A binder for this site, on a transcriptional regulator from Burkholderiales, faces a mixed surface. Hydrophobic side chains, which favor burial, lie among threonines, arginines and lysines, whose polar groups need either water or a suitable partner.

Target sequence: MKLHTYLSQERGRAAMLARALRVKPPTISEWRRGVKRVPITQCLPIERATGGEVTRADLRDDWRTVWPDYKQKPSKRK

Starting nanobody (VHH): QVQLQESGGGLVQPGGSLRLSCAASGRTLRIAGASWFRQAPGKEREFVAVAVFSIGLTFYADSVQGRFTVSRDDAKNTVYLQMNSLKPEDTAVYYCAIDFERGGSYEADYWGQGTQVTVSS

Structure prediction before any mutation:
Amino acid sequence: MKLHTYLSQERGRAAMLARALRVKPPTISEWRRGVKRVPITQCLPIERATGGEVTRADLRDDWRTVWPDYKQKPSKRK
Amino acid sequence: QVQLQESGGGLVQPGGSLRLSCAASGRTLRIAGASWFRQAPGKEREFVAVAVFSIGLTFYADSVQGRFTVSRDDAKNTVYLQMNSLKPEDTAVYYCAIDFERGGSYEADYWGQGTQVTVSS
């Protein structure tokens, strides 16, 4: 599912993700709003921290170029 | 403009070791994270490793787990890929992708130009 959708499903998810990644809450806000693209190196950490609910394919539209070896499964919650 | 160059590639025998470097030039930028990829001739680029240095988080492709290690030298603004127990299937051009952090913001998606690693007896 998209990062915005994931963060909207339960209270405290943005704070949990910020703590897990040791990034500031404004950074999470910028990513969820699409103001800044999620860095290549943060995609797998976010995917893991969300238990696979937000994948690298959900985080970047160029994921096929960055990880051509990645086999995406369609999100059922979108 | 920041530019990255990988180095440390070469010819090595199976079972050998190499350490690749990915050096960045740029004032006041800190390396926040790095990812390594590789591409063998006629194949798709594949993920090798990623590290987020601020939290000590690393992930490795199954094919290199336990043999490769990503690290950073803060003083040199350089990322390393230590490759041990090299196999012929590790033969590829290796690329680094770097994300920099500046004042809590990320300046991301800088790519190197590649360094050749050849594992052959």
């Amino acid at each position: 599912m998209k990062l915005h959708t994931y963060l909207s499903q339960e209270r405290g998810r943005a704070a949990m993700l910020a703590r897990a990644l040791r990034v500031k809450p404004p950074t999470i806000s910028e990513w969820r709003r699409g103001v800044k693209r999620v860095p290549i190196t943060q995609c797998l950490p976010i995917e893991r921290a969300t238990g696979g609910e937000v994948t690298r394919a959900d985080l970047r539209d160029d994921w096929r170029t960055v990880w051509p070896d990645y086999k995406q499964k369609p999100s059922k919650r979108k | 403009q920041v530019q990255l160059q990988e180095s440390g590639g070469g010819l090595v025998q199976p079972g050998g070791s190499l350490r690749l470097s990915c050096a960045a030039s740029g004032r006041t930028l800190r390396i926040a994270g790095a990812s390594w990829f590789r591409q063998a001739p006629g194949k798709e680029r594949e993920f090798v490793a990623v590290a987020v240095f601020s939290i000590g988080l690393t992930f490795y492709a199954d094919s290199v787990q336990g043999r490769f290690t990503v690290s950073r030298d803060d003083a040199k603004n350089t990322v390393y890929l230590q490759m041990n127990s090299l196999k012929p299937e590790d033969t590829a051009v290796y690329y680094c992708a770097i994300d920099f952090e500046r004042g809590g913001s990320y300046e991301a998606d800088y790519w190197g130009q590649g360094t050749q690693v050849t594992v052959s007896s």

All structures and binding outcomes here are computed predictions, not measurements. Numbering is sequential along each chain, and every mutation is in the binder.

In the starting design, the first lead, the binder's framework rests against target I40, L44 and T65 through D69. Its CDR2 loop reaches target L21, R22 and the helix around P45, while CDR3 covers the region around target P39.

## Round 1

Q: Binder S105, in CDR3, only grazes target K36. Is S105D likely to harm predicted binding?

A: No, it is likely neutral, and the lead stays. D105 forms a salt bridge with target K36, but the attraction may only repay the cost of drawing both charges away from water.

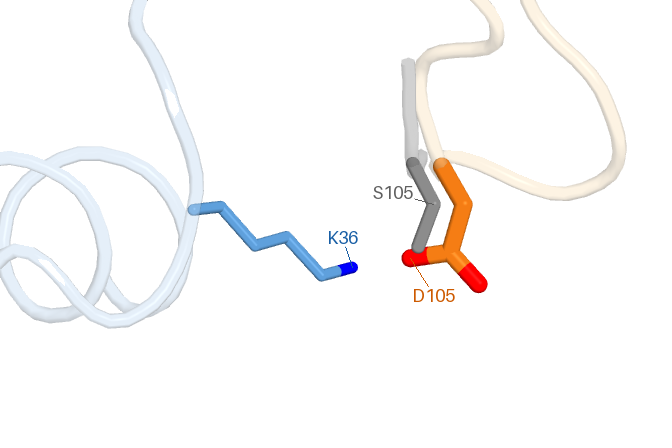
S105D beside target K36, with the old side chain gray, the new one orange and the target blue. Throughout, dashed lines are the polar contacts of just the one model drawn; the text goes by what most predictions agree on, which may be fewer bonds.

## Round 2

Q: Binder G33 brushes target T41, F59 lies against target L44, P45 and R48, and Y106 against target V23, T27 and P39. Is the predicted effect of G33P+F59I+Y106P on affinity positive, negative, or null?

A: Null, so none is kept. P33 settles on target T41, I59 loses target P45, P106 has no lasting contact, and binder A108 leaves target P39. Gains may offset losses, or the tyrosine may contribute little to begin with.

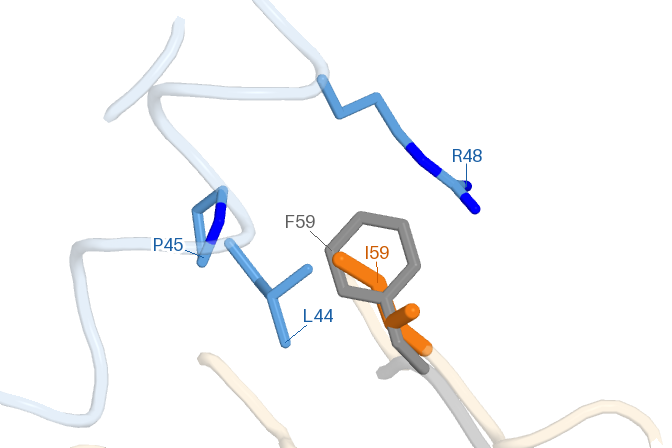
F59I with target L44, P45 and R48.

## Round 3

Q: Binder L57, in CDR2, rests on target P45. Could L57I cost the binder some of its modelled grip?

A: No, the predicted grip stays about as before, and leucine remains. Isoleucine, which branches nearer the backbone, makes no consistent contact, suggesting that leucine's contact is worth little.

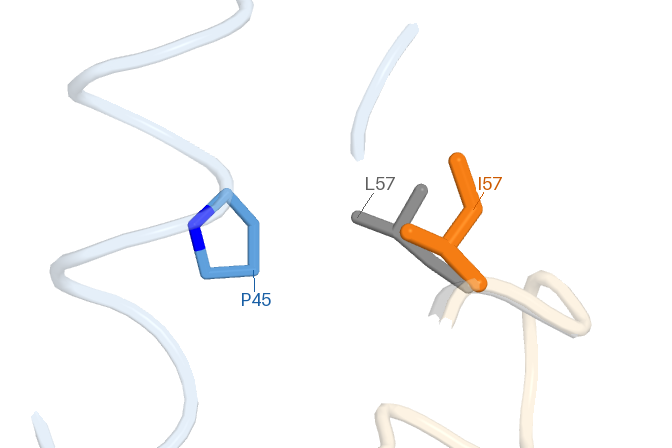
L57I with target P45.

## Round 4

Q: Binder A34 grazes target T41, I55 meets target L21 and R22, and D99 sits on target P39 and T41, hydrogen-bonding to the latter. Is A34S+I55F+D99R likely to harm predicted binding?

A: Yes, severely, and the set is dropped. The binder can no longer be placed reliably on the target. A long, positive arginine replacing a short acid is a plausible cause, though its effect is not isolated.

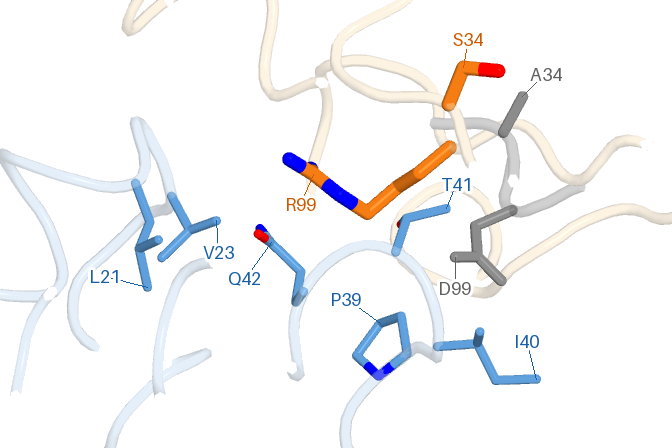
D99R and A34S with nearby target residues, including P39, I40 and T41.

## Round 5

Q: Binder G33, in CDR1, scarcely reaches target T41. Is the computed effect of G33N on affinity positive, negative, or null?

A: Null, and glycine stays. N33 packs against target T41, while binder D109 loses its salt bridge to target R37, so the changes may cancel.

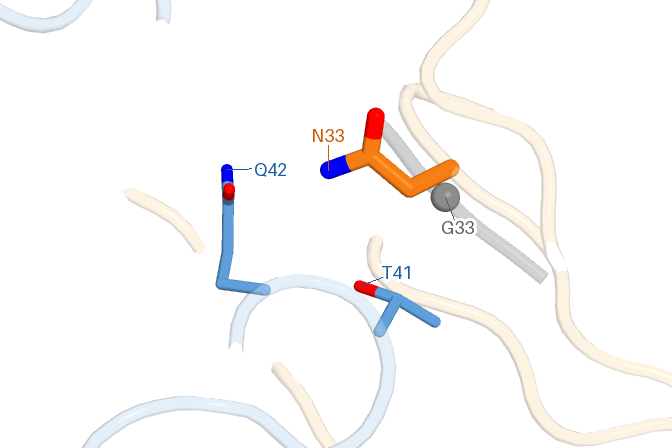
G33N with target T41 and Q42.

## Round 6

Q: Binder S54 skims target L21 and R22, I55 packs against both, and D99 contacts target P39 and T41. Could S54Y+I55E+D99S loosen the predicted grip?

A: No, it is expected to hold about as before, and the lead is unchanged. Y54 and E55 both meet target R22, and S99 still hydrogen-bonds to target T41, although binder D109 loses target R37. A small polar residue seems tolerable at 99, at least in this company.

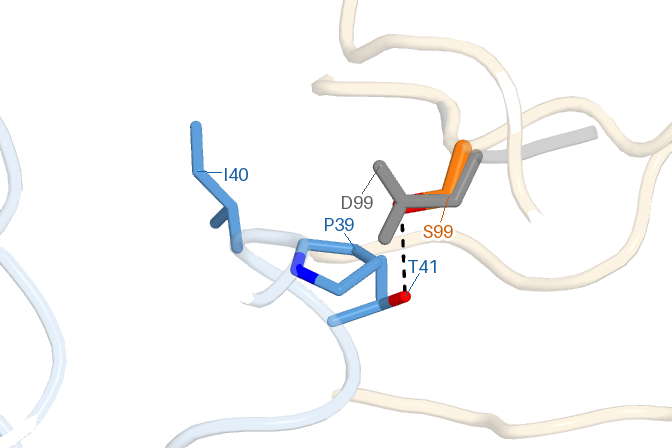
D99S with target P39, I40 and T41.

## Round 7

Q: Binder L57 touches the target helix at P45. Is L57F likely to be harmful to modelled binding?

A: No, it is likely beneficial, and this becomes the current lead. F57 spans target L44, P45 and R48, taking the latter two over from binder F59, while binder V52 gains target T41. The broad, flat ring probably covers this helix face more fully than leucine does.

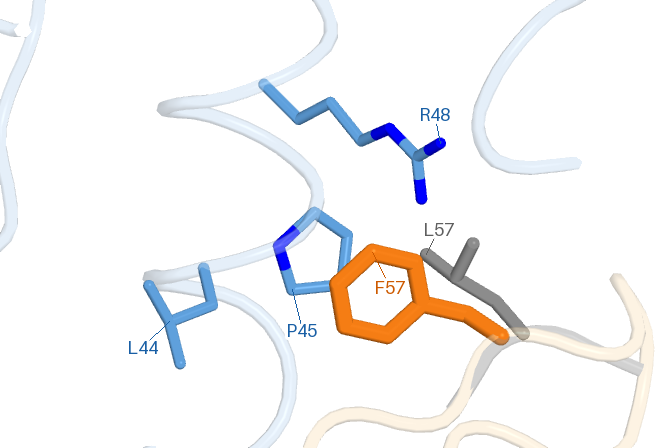
L57F with target L44, P45 and R48.

## Round 8

Q: Binder F53 has no regular target contact, while Y106 lies on target V23, T27 and P39 and hydrogen-bonds to target Q42. Is the predicted effect of F53W+Y106F on affinity positive, negative, or null?

A: Positive, and both join the current lead. W53 likewise finds no steady partner, but F106 nestles among target V23, T27, W31, P39 and Q42, and binder I55 gains target P45. Shedding the hydroxyl may let the ring sit deeper in this largely nonpolar patch, though an indirect contribution from W53 is possible.

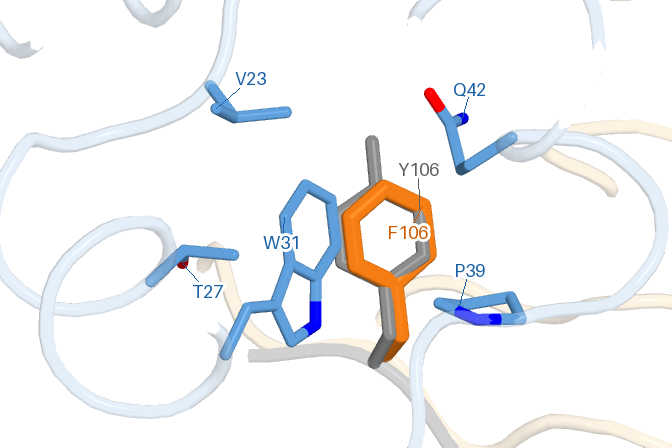
Y106F with target V23, T27, W31, P39 and Q42.

## Round 9

Q: Binder F57 covers target L44, P45 and R48, and F106 occupies the patch around target W31. Could F57G+F106D cost some of the predicted grip?

A: Yes, the modelled grip loosens greatly, and both phenylalanines stay. Neither replacement keeps a stable contact, and gains elsewhere at target L21 and L44 do not compensate. Glycine has no side chain to bury, and aspartate probably prefers water to a nonpolar patch.

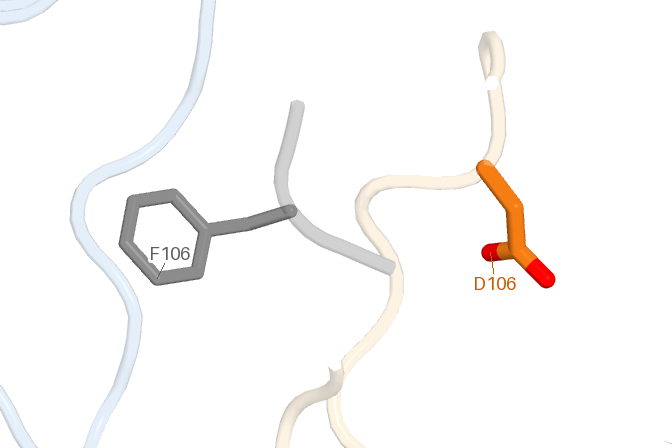
F106D, with the old binder laid onto the new pose and no target residue close enough to draw.

## Round 10

Q: Binder I55 touches target L21, R22 and P45, and F106 touches target V23, T27, W31, P39 and Q42. Is I55L+F106W likely to harm computed binding?

A: Yes, it is likely harmful, and neither is kept. L55 retains the same partners, whereas W106 holds only target P39 and Q42. Binder R45 also loses its hydrogen bond to target V66. Tryptophan may be too large to sit where phenylalanine does.

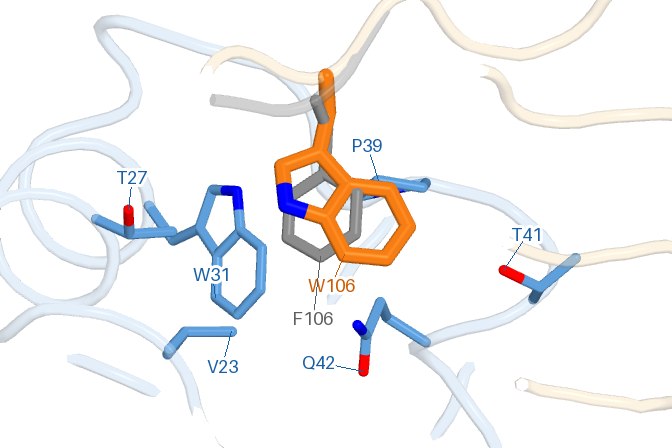
F106W with target V23, T27, W31, P39, T41 and Q42.

## Round 11

Q: Binder F57 spans target L44, P45 and R48, S105 brushes target K36, and F106 lies in the target's W31 patch. Is the expected effect of F57M+S105D+F106Y on affinity positive, negative, or null?

A: Strongly negative, so the lead stands. M57 keeps only target P45, and Y106 only target V23 and P39. D105 pairs with target K36, apparently too little to make up for the lost packing.

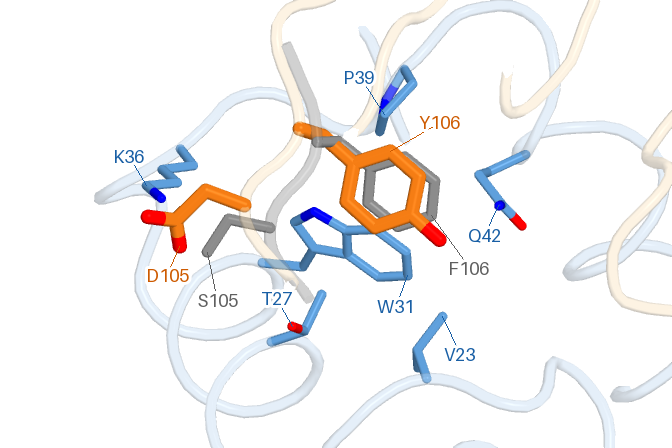
F106Y and S105D with nearby target residues, including V23, W31, K36 and P39.

## Round 12

Q: In CDR3, binder E101 has no lasting contact, G104 skims target K24 and T27, and S105 grazes target K36. Could E101L+G104N+S105E weaken the modelled grip?

A: No, the predicted grip tightens, and all three enter the current lead. N104 leans on target K24, and E105 forms a salt bridge with target K36 despite approaching the like-charged target E30. L101 has no regular partner. The new contacts may help, but no single mutation can be credited, and a similar bridge alone is neutral in round 1.

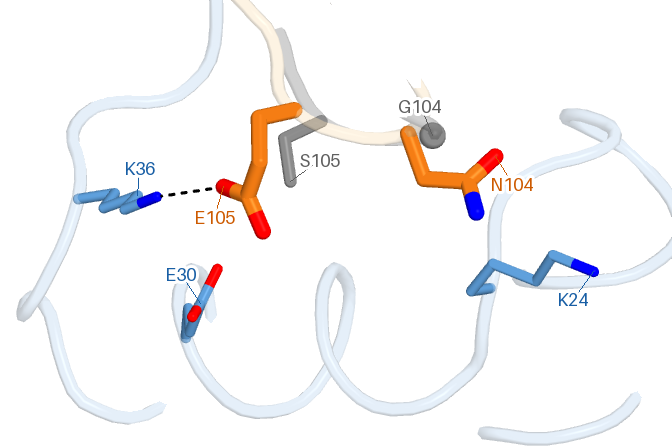
S105E and G104N with target K24, E30 and K36.

## Round 13

Q: Binder S35 lightly touches target I40 and T41, A97 just reaches target I40, and N104 rests on target K24. Is S35K+A97F+N104G likely to harm predicted binding?

A: Yes, very much so, and the set is discarded. No dependable bound arrangement emerges. Since earlier leads tolerate G104, crowding by lysine or phenylalanine near target I40 is the likelier cause.

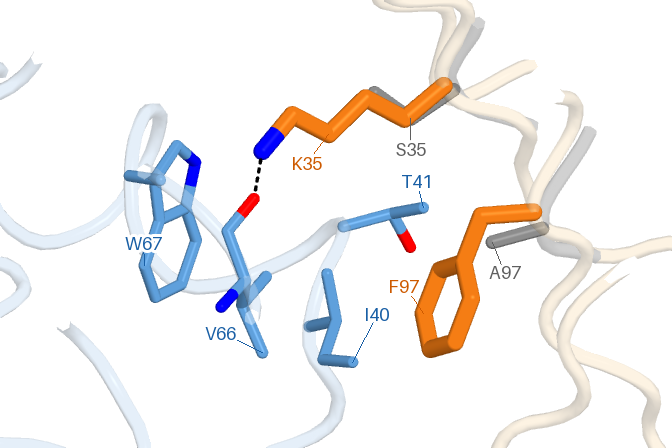
S35K and A97F with target I40, T41, V66 and W67.

## Round 14

Q: Binder I55 meets target L21, R22 and P45, F59 meets target L44, and D99 hydrogen-bonds to target I40 and T41. Is the modelled effect of I55K+F59D+D99H on affinity positive, negative, or null?

A: Strongly negative, and the lead is unchanged. The complex is too uncertain for contacts to be read. Charges replacing hydrophobic side chains could be responsible, as could histidine failing to reproduce aspartate's hydrogen bonds to the target backbone.

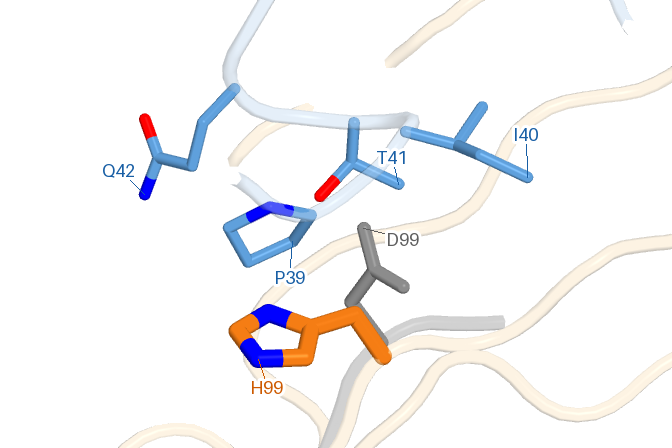
D99H with target P39, I40, T41 and Q42.

## Round 15

Q: Binder G33 brushes target T41, F106 fills the target's W31 patch, and A108 sits on target P39. Could G33N+F106Y+A108S cost some of the computed grip?

A: Yes, the grip is predicted to loosen, and none is kept. N33 meets target T41 and S108 retains target P39, but Y106 merely grazes target V23, and binder D99 loses its hydrogen bonds to the target backbone. The added hydroxyl may push the ring out and shift CDR3.

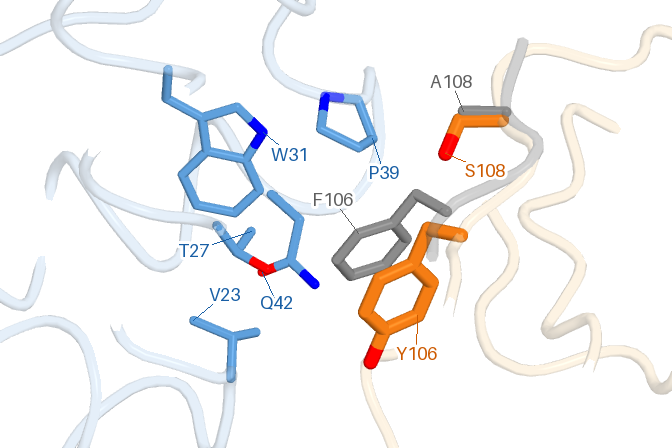
F106Y and A108S with target V23, T27, W31, P39 and Q42.

## Round 16

Q: Binder F106 lies against target W31 and its neighbors. Binder D109 forms salt bridges with target R37 and R60 and hydrogen-bonds to the backbone of target I40. Is F106Q+D109W likely to harm modelled binding?

A: Yes, badly, so both are dropped. Q106 has no stable contact, and W109 only rests on target I40. Binder E107 picks up target R60, which seemingly cannot replace both the buried ring and aspartate's polar network.

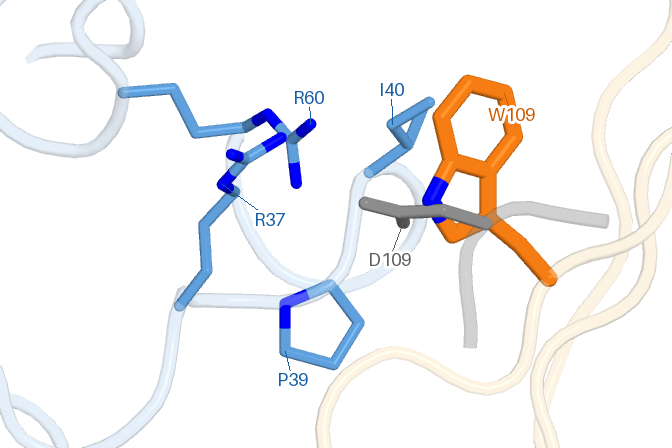
D109W with target R37, P39, I40 and R60.

## Round 17

Q: Binder V52 touches target T41, F57 covers target L44, P45 and R48, and D109 engages target R37, I40 and R60. Is the predicted effect of V52Y+F57N+D109T on affinity positive, negative, or null?

A: Negative by a wide margin, and the lead stays. Y52 adds packing and hydrogen bonds at target L21 and Q42, but N57 hardly reaches target P45 and T109 only skims target I40. Losing the ring and the salt bridges probably outweighs anything tyrosine offers.

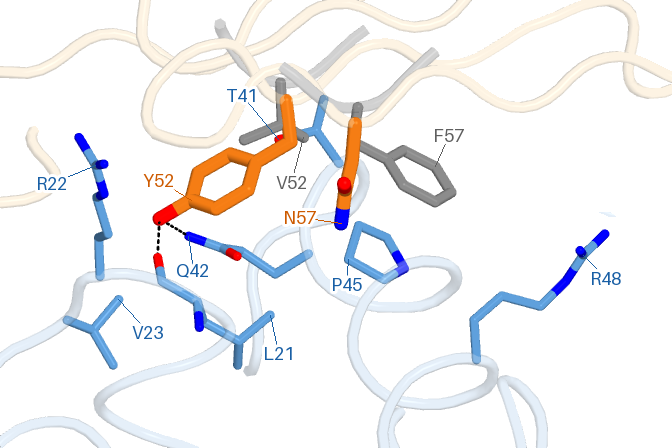
V52Y and F57N with nearby target residues, including L21, T41, Q42, P45 and R48.

## Round 18

Q: Binder A108 rests on target P39, and D109 pairs with target R37 and R60. Could A108F+D109Y weaken the predicted grip?

A: Yes, it is expected to loosen sharply, and neither is kept. F108 reaches target R37 as well as P39, but Y109 has no lasting contact, and binder D99 loses its hydrogen bond to target I40. Extra packing appears a poor substitute for an acid facing the arginines.

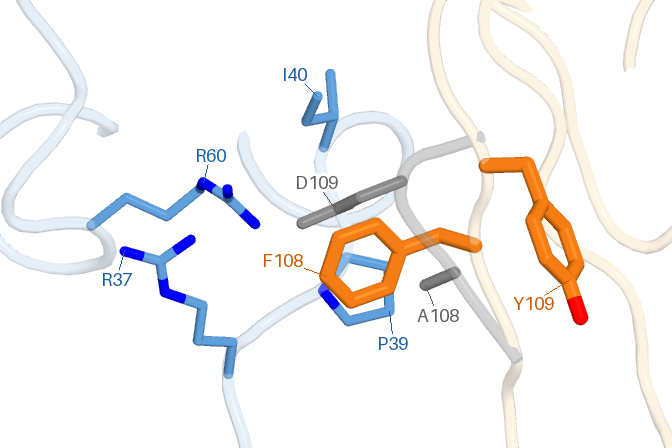
D109Y and A108F with target R37, P39, I40 and R60.

## Round 19

Q: Binder A34 just reaches target T41, and N104 leans on target K24. Is A34S+N104Y likely to harm computed binding?

A: No, it is likely neutral, and the lead stands. Both replacements keep the same contacts, though binder W111 loses target V66. Resting against the target's flexible K24 may not demand a particular side chain.

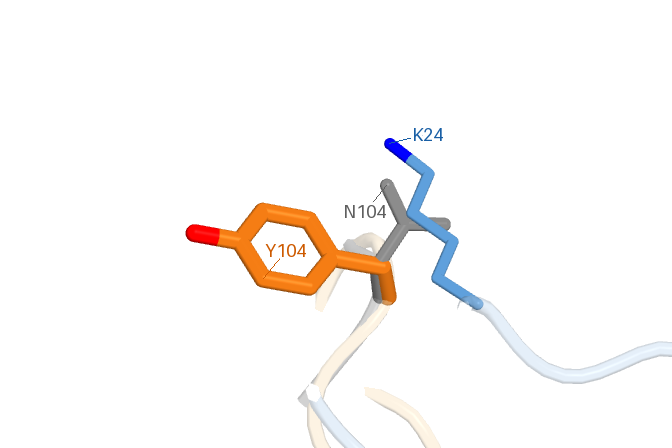
N104Y with target K24.

## What the predictions favor

The best design is the lead from round 12, which carries F53W+L57F+E101L+G104N+S105E+Y106F and is predicted to bind far better than the start.

Final sequence: QVQLQESGGGLVQPGGSLRLSCAASGRTLRIAGASWFRQAPGKEREFVAVAVWSIGFTFYADSVQGRFTVSRDDAKNTVYLQMNSLKPEDTAVYYCAIDFLRGNEFEADYWGQGTQVTVSS

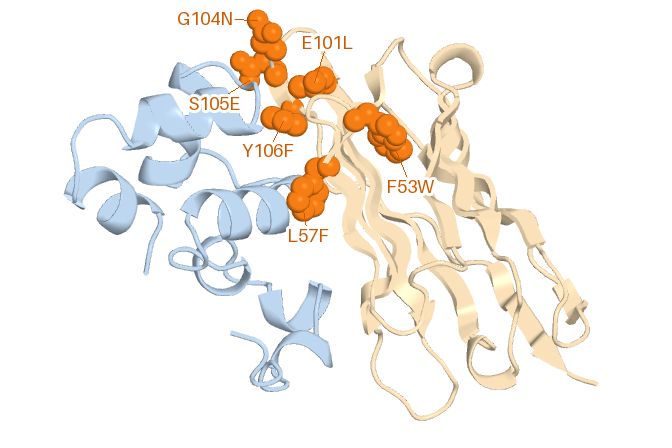
The whole final complex, with the target pale blue, the binder pale orange and the side chains that differ from the start as orange spheres.

The predictions favor phenylalanine at binder position 57, across target L44, P45 and R48, and at 106, against target V23, T27, W31, P39 and Q42. Only the gain at 57 is shown by a single mutation. They also favor aspartate at 109, facing target R37 and R60, and a small hydrogen-bonding residue at 99, beside target T41.

Around this core, binder I55 covers target L21, R22 and P45, while N104 and E105 meet the target's lysines, with uncertain individual benefit. Binder framework residues F37, E44, R45, F47 and W111 hold the target's T65 to D69 stretch, although no round tests them.

The changes to avoid, all inferred from combined mutations, are small or flexible replacements for binder F57, larger or more polar replacements for F106, loss of the acid at 109, and bulky or basic side chains at 35, 97 and 99, where there seems to be little room against target I40 and T41.